Biochemist: How does this antibody Fv sit on its target, a cupin type-2 domain-containing protein from Pseudomonadota?

Target: MLKFYPRAFPDPGVTRQVLSERPELMVVSFSFEEGAEGKLHDHPHIQSTYVKAGRFRFQVADETFDVGPGDSFVIPSGARHGCVCLEQGELIDTFTPRRDDFLQGA

Starting design: VH: EVQLVESGGGLVQPGGSLRLSCAASGYTFNNYAIHWVRQAPGKGLEWVGMIVPRDGATRFNPNFKDRFTISADTSKNTAYLQMNSLRAEDTAVYYCATRGGLPLTFAYWGQGTLVTVSS VL: DIQMTQSPSSLSASVGDRVTITCKSSQSLYSEFLGINYLAWYQQKPGKAPKLLIYWADKLQSGVPSRFSGSGSGTDFTLTISSLQPEDFATYYCQQYYDEPATFGQGTKVEIK

Here is the predicted structure of the unmutated complex.
Amino acid sequence: MLKFYPRAFPDPGVTRQVLSERPELMVVSFSFEEGAEGKLHDHPHIQSTYVKAGRFRFQVADETFDVGPGDSFVIPSGARHGCVCLEQGELIDTFTPRRDDFLQGA
Amino acid sequence: EVQLVESGGGLVQPGGSLRLSCAASGYTFNNYAIHWVRQAPGKGLEWVGMIVPRDGATRFNPNFKDRFTISADTSKNTAYLQMNSLRAEDTAVYYCATRGGLPLTFAYWGQGTLVTVSS
Amino acid sequence: DIQMTQSPSSLSASVGDRVTITCKSSQSLYSEFLGINYLAWYQQKPGKAPKLLIYWADKLQSGVPSRFSGSGSGTDFTLTISSLQPEDFATYYCQQYYDEPATFGQGTKVEIK
Repeated sequence: MLKFYPRAFPDPGVTRQVLSERPELMVVSFSFEEGAEGKLHDHPHIQSTYVKAGRFRFQVADETFDVGPGDSFVIPSGARHGCVCLEQGELIDTFTPRRDDFLQGA
Repeated sequence: EVQLVESGGGLVQPGGSLRLSCAASGYTFNNYAIHWVRQAPGKGLEWVGMIVPRDGATRFNPNFKDRFTISADTSKNTAYLQMNSLRAEDTAVYYCATRGGLPLTFAYWGQGTLVTVSS
Repeated sequence: DIQMTQSPSSLSASVGDRVTITCKSSQSLYSEFLGINYLAWYQQKPGKAPKLLIYWADKLQSGVPSRFSGSGSGTDFTLTISSLQPEDFATYYCQQYYDEPATFGQGTKVEIK
């Protein structure tokens, strides 16, 4: 049976929704309005990002690059990263270990 | 081309309820948040909250979320602000607005509808 | 919430004057990644809805006359009208859009002298 998680709104124009999780692994959807910024941050979790739709400009550590549908990359533990949405879209992020902070209530 | 038209304002007693409407045209209604912003007479602007019509997601200024609700009817390209337990300090012109090129900026506004809360 | 403070609350000026209005935020509105500030300026005339003038602190919205300009970064921002025109007598608001809730300054009324 599929479990459904609530939506959260971490930045203006950004919607987050956990899709699936267990302690070792979490998959999360991030939907972006055009022009919305996922502001720079870091975390100890390793993150794989897959672009489901749209176009994005990412900064990961000291590198800046543009990505579109089908592209994927890994953000190492502790690396500063952020993005801006160039064309309305969606990122599918996978974390290991699970982001426990995404499972706390509203 | 983008047009927003508020309606439903009027005189209401303290403790009463009122529903405002925002009819939208000239753009893809489902894709962009509709915001409510209010202005008390002689005062500044206050963001009330917003809805994304496609999925019904809402966000509120914390000062309002327990008394006000926002909804949308995508078949009518219309957003609604339901105001309950009204107080005198809720007297204001209520605007609906939508973004220009950036989230949470307001490039398009309606002309506003006046809500007066008095005994 | 990010608090926005405008100065002055009102001013009197003559046509042709250079006018400056300041806006201060309780925290930085600067994006390190984008190199921009999440600050907008609006003009409002009596009985009318606000009109967006400037976004990203210093970029003119389409259709806004070039006598309007914005500057500043971080927490301190300025709106300048280089040569005041009769149609510029209005109230001006700054607004942050760095984070929710969106918040506005209290307004600066520009009156004819």

Structural biologist: The structures and binding effects here are all computed, not measured. Numbering is sequential along each chain, with antibody residues marked heavy or light.

Heavy Asp55 forms a salt bridge with target Arg7, heavy Ala57 and Arg59 lie against target Phe9, and heavy Leu104 meets target Pro12. Light Phe33 nestles among target Leu40, Arg57, Gln59, Cys83 and Val84. Nearby, the light chain makes polar contacts with target Glu37, Lys39 and Arg80.

Biochemist: What does heavy Ala57→Ile/Thr58→Trp with light Phe33→Leu do?

Structural biologist: It is predicted to be tolerated, and the starting design remains the current lead. Heavy Ile57 reaches beyond target Phe9 to Arg7 and Thr15, but the heavy Asp55 salt bridge disappears and heavy Trp58 finds no steady partner. Light Leu33 covers a shifted part of the same patch. These changes may offset one another.

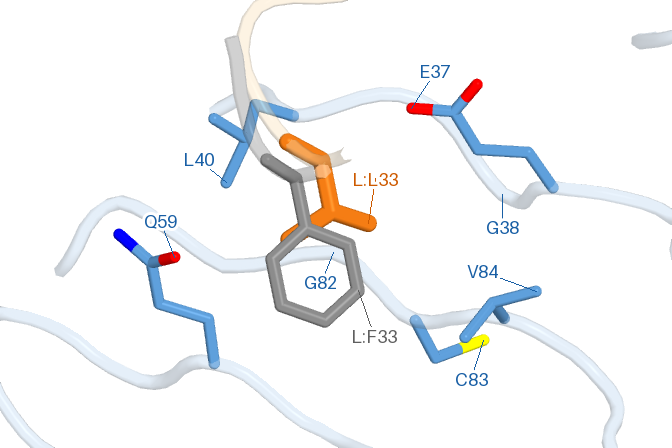
Light Phe33→Leu, old side chain gray and new orange, with target residues including Leu40, Gln59 and Cys83 in blue. Dashes in these pictures mark polar contacts in a single prediction; a bond that most other predictions lack is treated as absent in the text.

Biochemist: And heavy Ala57→Glu with light Tyr98→Leu?

Structural biologist: A large predicted loss. The mutant cannot be placed reliably, so its contacts are unknown. Putting a charge beside target Phe9 or removing the ring against target Lys39 could be responsible.

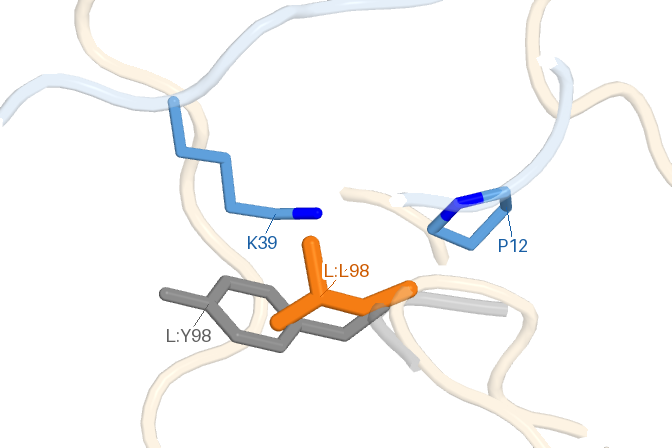
Light Tyr98→Leu near target Pro12 and Lys39, overlaid on the earlier pose.

Biochemist: Heavy Pro103→Ser with light Leu34→Phe?

Structural biologist: That is predicted to be very damaging, and the binding geometry becomes uncertain. Light Leu34 rests on target Glu37 and Val84, where a ring may fit poorly. Heavy Pro103 has no consistent contact but may stiffen CDR-H3.

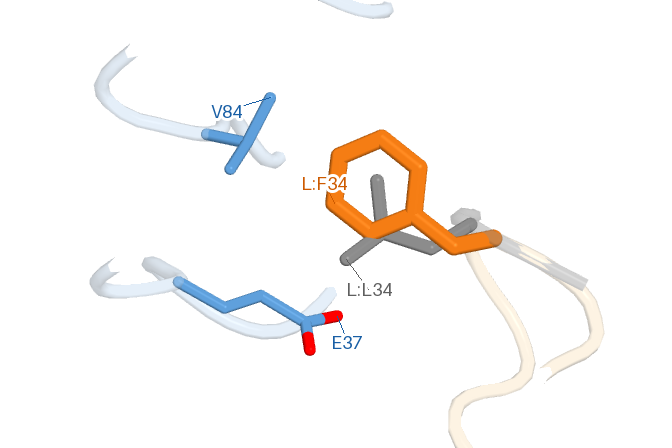
Light Leu34→Phe beside target Glu37 and Val84.

Biochemist: What about heavy Arg59→Tyr/Leu104→Phe?

Structural biologist: This gives a predicted gain and becomes the current lead. Heavy Tyr59 stays on target Phe9, while heavy Phe104 spreads from target Pro12 onto Gly13 and Ala36. Heavy Arg54 also gains a hydrogen bond to target Gln88. Broader packing may help, though neither mutation is isolated.

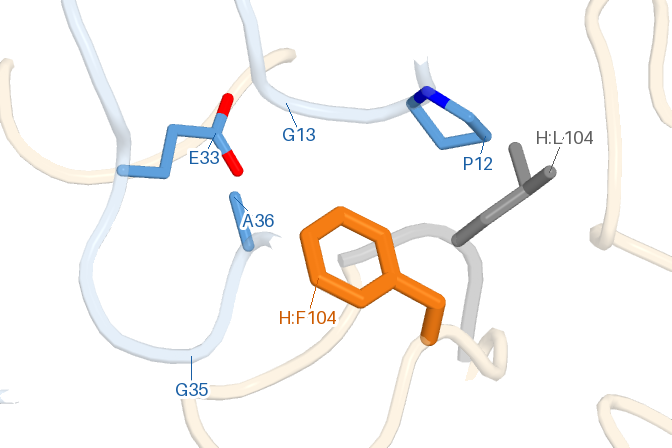
Heavy Leu104→Phe with target Pro12, Gly13 and Ala36.

Biochemist: And heavy Met50→Leu/Tyr59→Leu?

Structural biologist: The pair is predicted to be advantageous and is carried forward. Both positions touch target Phe9 before and after, while heavy Ala57 picks up target Arg7 and heavy Leu102 picks up target Gly35. Compact leucines may let the surrounding loops settle closer.

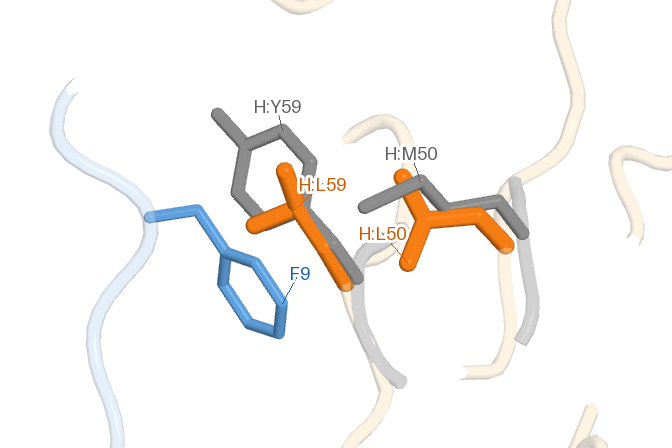
Heavy Met50→Leu/Tyr59→Leu around target Phe9.

Biochemist: How does heavy Ala57→Leu/Leu59→Arg fare?

Structural biologist: It brings a predicted loss. Both still meet target Phe9, but heavy Leu50 leaves that ring, heavy positions 55 and 57 stop packing against target Arg7, and heavy Ala33 loses its backbone hydrogen bond to target Glu33. The larger side chains may displace their neighbors, outweighing new contacts elsewhere.

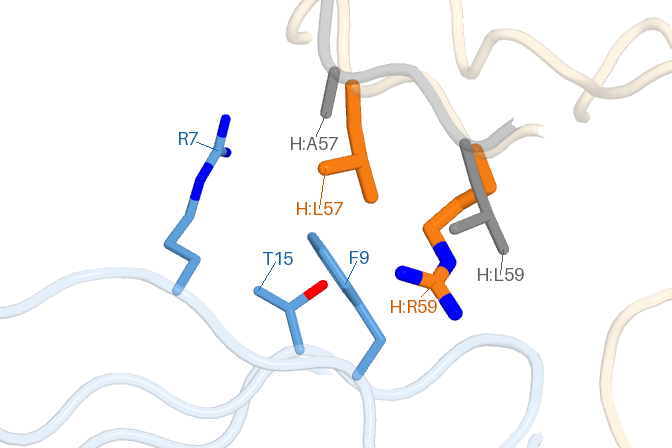
Heavy Ala57→Leu/Leu59→Arg near target Arg7, Phe9 and Thr15, with the old binder overlaid on the new pose.

Biochemist: Heavy Ala57→Phe/Leu59→Ile with light Tyr98→Glu?

Structural biologist: The predicted loss is large. All three keep their partners, and light Glu98 even adds a salt bridge to target Lys39. Heavy CDR-H3 trades some contacts for others. Nothing in these contacts clearly explains the drop.

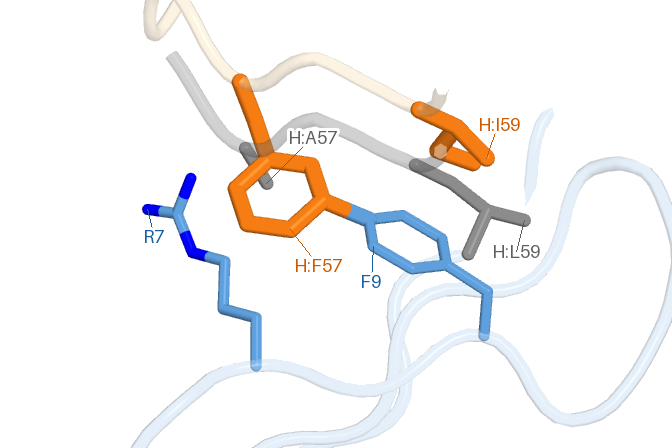
Heavy Ala57→Phe/Leu59→Ile beside target Arg7 and Phe9.

Biochemist: What happens with heavy Tyr32→Phe/Phe104→Tyr?

Structural biologist: Predicted binding is about unchanged, so the current lead stays. Heavy Phe32 packs more fully against target Glu33, and heavy Tyr104 adds hydrogen bonds to target Glu33 and the Gly13 backbone. Those bonds may only repay the cost of taking a hydroxyl out of water.

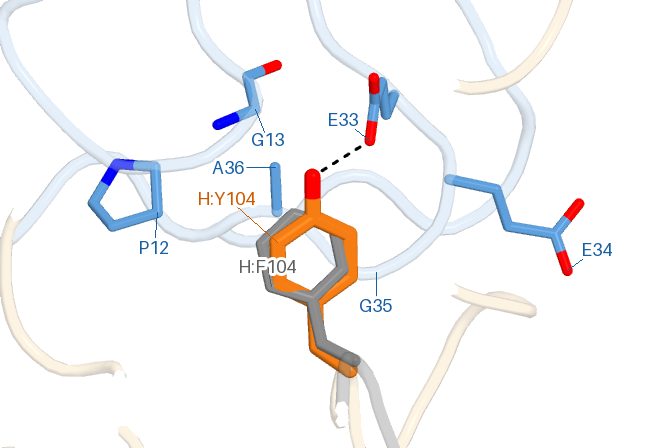
Heavy Phe104→Tyr with target Pro12, Gly13 and Glu33.

Biochemist: And heavy Asp55→Trp/Phe104→Asn?

Structural biologist: It is predicted to be tolerated, but is not kept. Heavy Trp55 exchanges the salt bridge for wider packing across target Arg7, Thr15 and Ser31, while the smaller heavy Asn104 only grazes the target. One may compensate for the other.

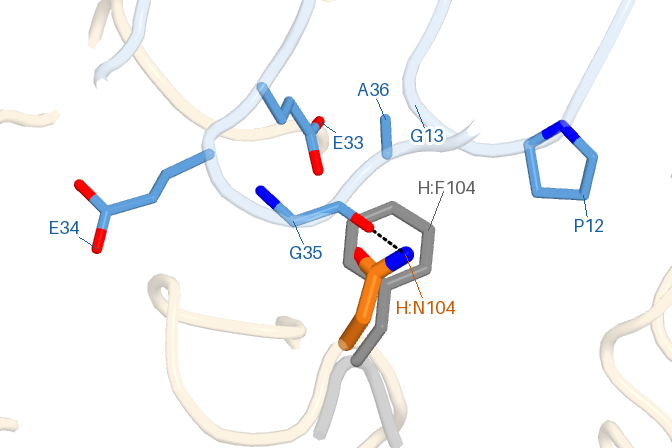
Heavy Phe104→Asn near target Glu33, Gly35 and Ala36.

Biochemist: Heavy Tyr32→Ser with light Asp99→Gly?

Structural biologist: The prediction is neutral, and the current lead stands. Heavy position 32 only brushes target Glu33 either way. Light Gly99 removes a negative charge near target Asp11, which should ease repulsion, yet no net benefit appears.

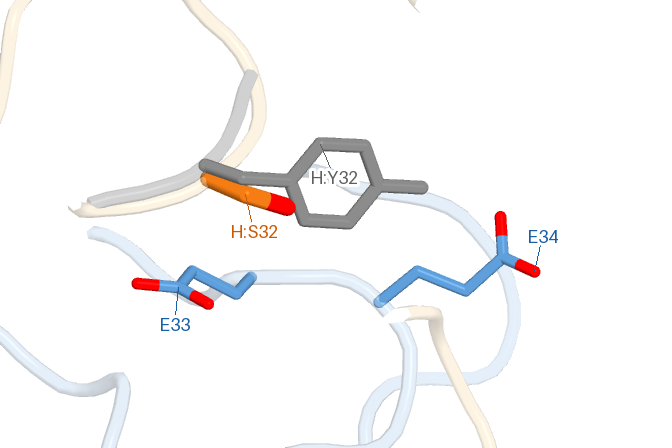
Heavy Tyr32→Ser near target Glu33 and Glu34.

Biochemist: What about heavy Leu59→Asn with light Asp58→Ser/Pro101→Leu?

Structural biologist: A predicted gain makes this the current lead. Heavy Asn59 still lies against target Phe9, and neither light position has a steady target contact before or after. The effect may be indirect, through CDR-H3. Heavy Arg99 gains a salt bridge to target Glu33 and a hydrogen bond to the target Glu34 backbone, and heavy Pro103 reaches target Gly13 as heavy Phe104 gives up some packing. No single mutation can be credited.

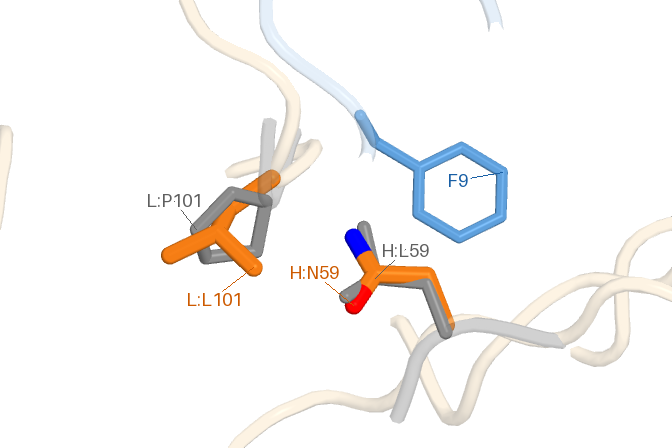
Heavy Leu59→Asn and light Pro101→Leu with target Phe9.

Biochemist: Heavy Ala33→Pro with light Ser31→Leu?

Structural biologist: This mutant is predicted to be severely damaging, with no dependable placement. The original residues hydrogen-bond to target Glu33 and Glu37, respectively. Proline lacks a backbone NH and leucine lacks a hydroxyl, so both bonds could be lost.

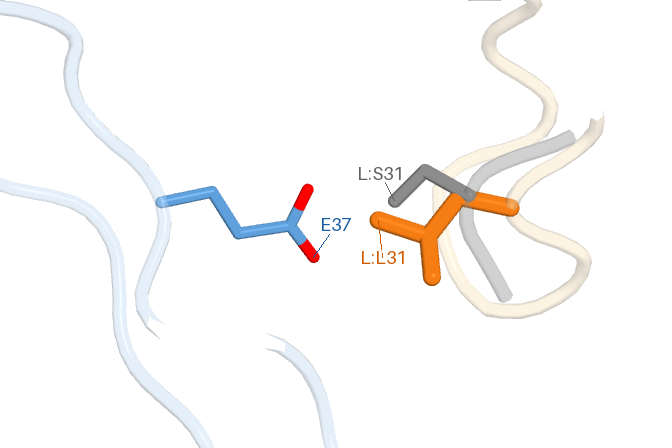
Light Ser31→Leu beside target Glu37, overlaid on the earlier pose.

Biochemist: And heavy Tyr32→His with light Phe33→Thr?

Structural biologist: There is a large predicted loss. Heavy position 32 stays marginal, while light Thr33 abandons the patch around target Leu40 and Val84 for a hydrogen bond to target Glu37. Heavy Ala33 and Arg99 also lose their polar contacts. Since leucine is tolerated at light position 33, lost hydrophobic bulk is a plausible cause.

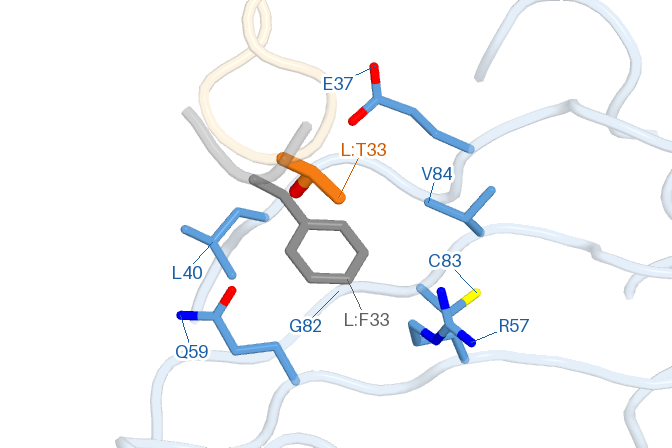
Light Phe33→Thr with target Glu37, Leu40 and Val84.

Biochemist: How about heavy Ala33→Val/Arg54→Gly/Ala57→Thr?

Structural biologist: Those are predicted to be very damaging together, leaving no trustworthy pose. Branched residues may crowd the alanine sites at target Glu33 and Phe9. Heavy Arg54 only skims target Gln88, but glycine could loosen CDR-H2.

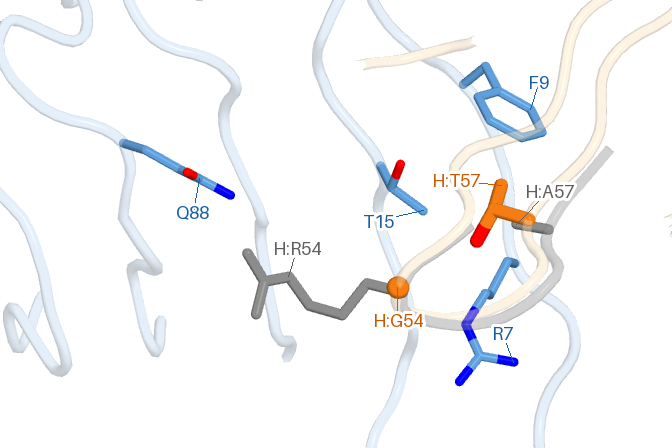
Heavy Arg54→Gly/Ala57→Thr near target Arg7, Phe9 and Gln88, overlaid on the earlier pose.

Biochemist: Heavy Leu102→Gly/Phe104→Pro with light Ser31→Thr?

Structural biologist: A steep predicted loss. Heavy positions 102 and 104 release target Gly35 and Pro12, and heavy Pro103 loses packing between them. Light Thr31 preserves the hydrogen bond to target Glu37, so the altered CDR-H3 seems the likelier cause.

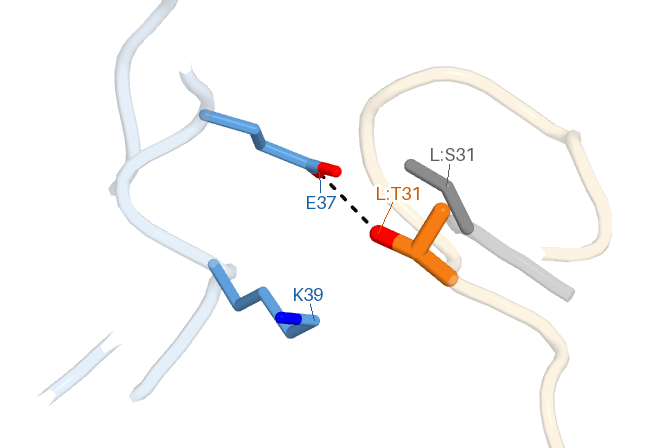
Light Ser31→Thr beside target Glu37 and Lys39.

Biochemist: And heavy Asn31→Asp/Leu102→Pro?

Structural biologist: The pair is predicted to be strongly damaging. Heavy Asp31 retains only a glancing contact with target Gln88, and heavy positions 102 and 103 both leave target Gly35. Consecutive prolines may distort the loop.

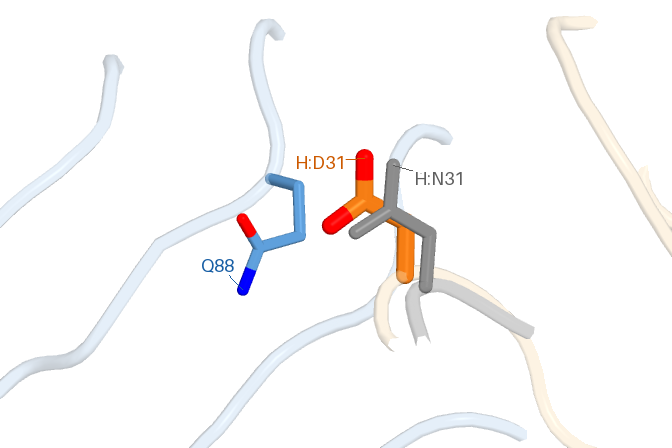
Heavy Asn31→Asp beside target Gln88.

Biochemist: Which design comes out best?

Structural biologist: The one carrying heavy Met50→Leu/Arg59→Asn/Leu104→Phe and light Asp58→Ser/Pro101→Leu. It shows a large predicted gain over the start, with a confidently modelled interface.

Final design: VH: EVQLVESGGGLVQPGGSLRLSCAASGYTFNNYAIHWVRQAPGKGLEWVGLIVPRDGATNFNPNFKDRFTISADTSKNTAYLQMNSLRAEDTAVYYCATRGGLPFTFAYWGQGTLVTVSS VL: DIQMTQSPSSLSASVGDRVTITCKSSQSLYSEFLGINYLAWYQQKPGKAPKLLIYWASKLQSGVPSRFSGSGSGTDFTLTISSLQPEDFATYYCQQYYDELATFGQGTKVEIK

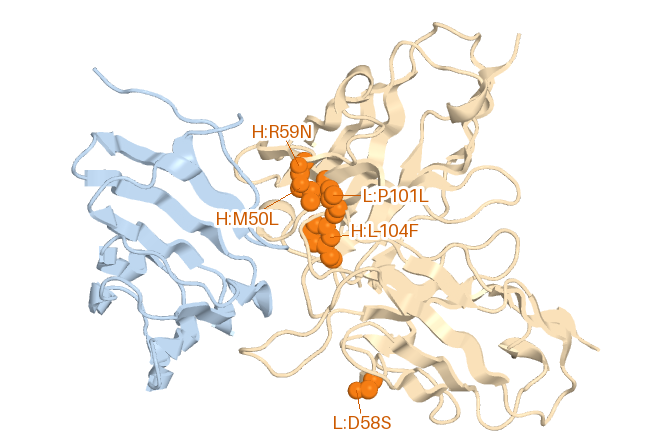
The final complex, target pale blue and binder pale orange, with side chains that differ from the start as orange spheres.

Biochemist: So what does this target want from a binder?

Structural biologist: Because the mutations come in groups, preferences at single positions are inferences. On the light chain, the predictions favor a sizeable hydrophobe at 33 for the patch around target Leu40, hydrogen-bond donors at 31 and 38 for target Glu37, Glu32 opposite target Arg80, Leu34 on target Val84 and Tyr98 on target Lys39.

On the heavy chain, they favor compact Leu50, Ala57 and Asn59 around target Phe9, with Asp55 at target Arg7. Heavy Arg99 and the Ala33 backbone hold target Glu33, while heavy Leu102, Pro103 and Phe104 cover the surface around target Pro12 and Gly35, with some latitude at 104.

They disfavor a small polar residue at light 33, replacing heavy Ala33, and new glycines or prolines at the CDR-H3 tip. An extra hydrogen bond or salt bridge is no guarantee of a predicted gain.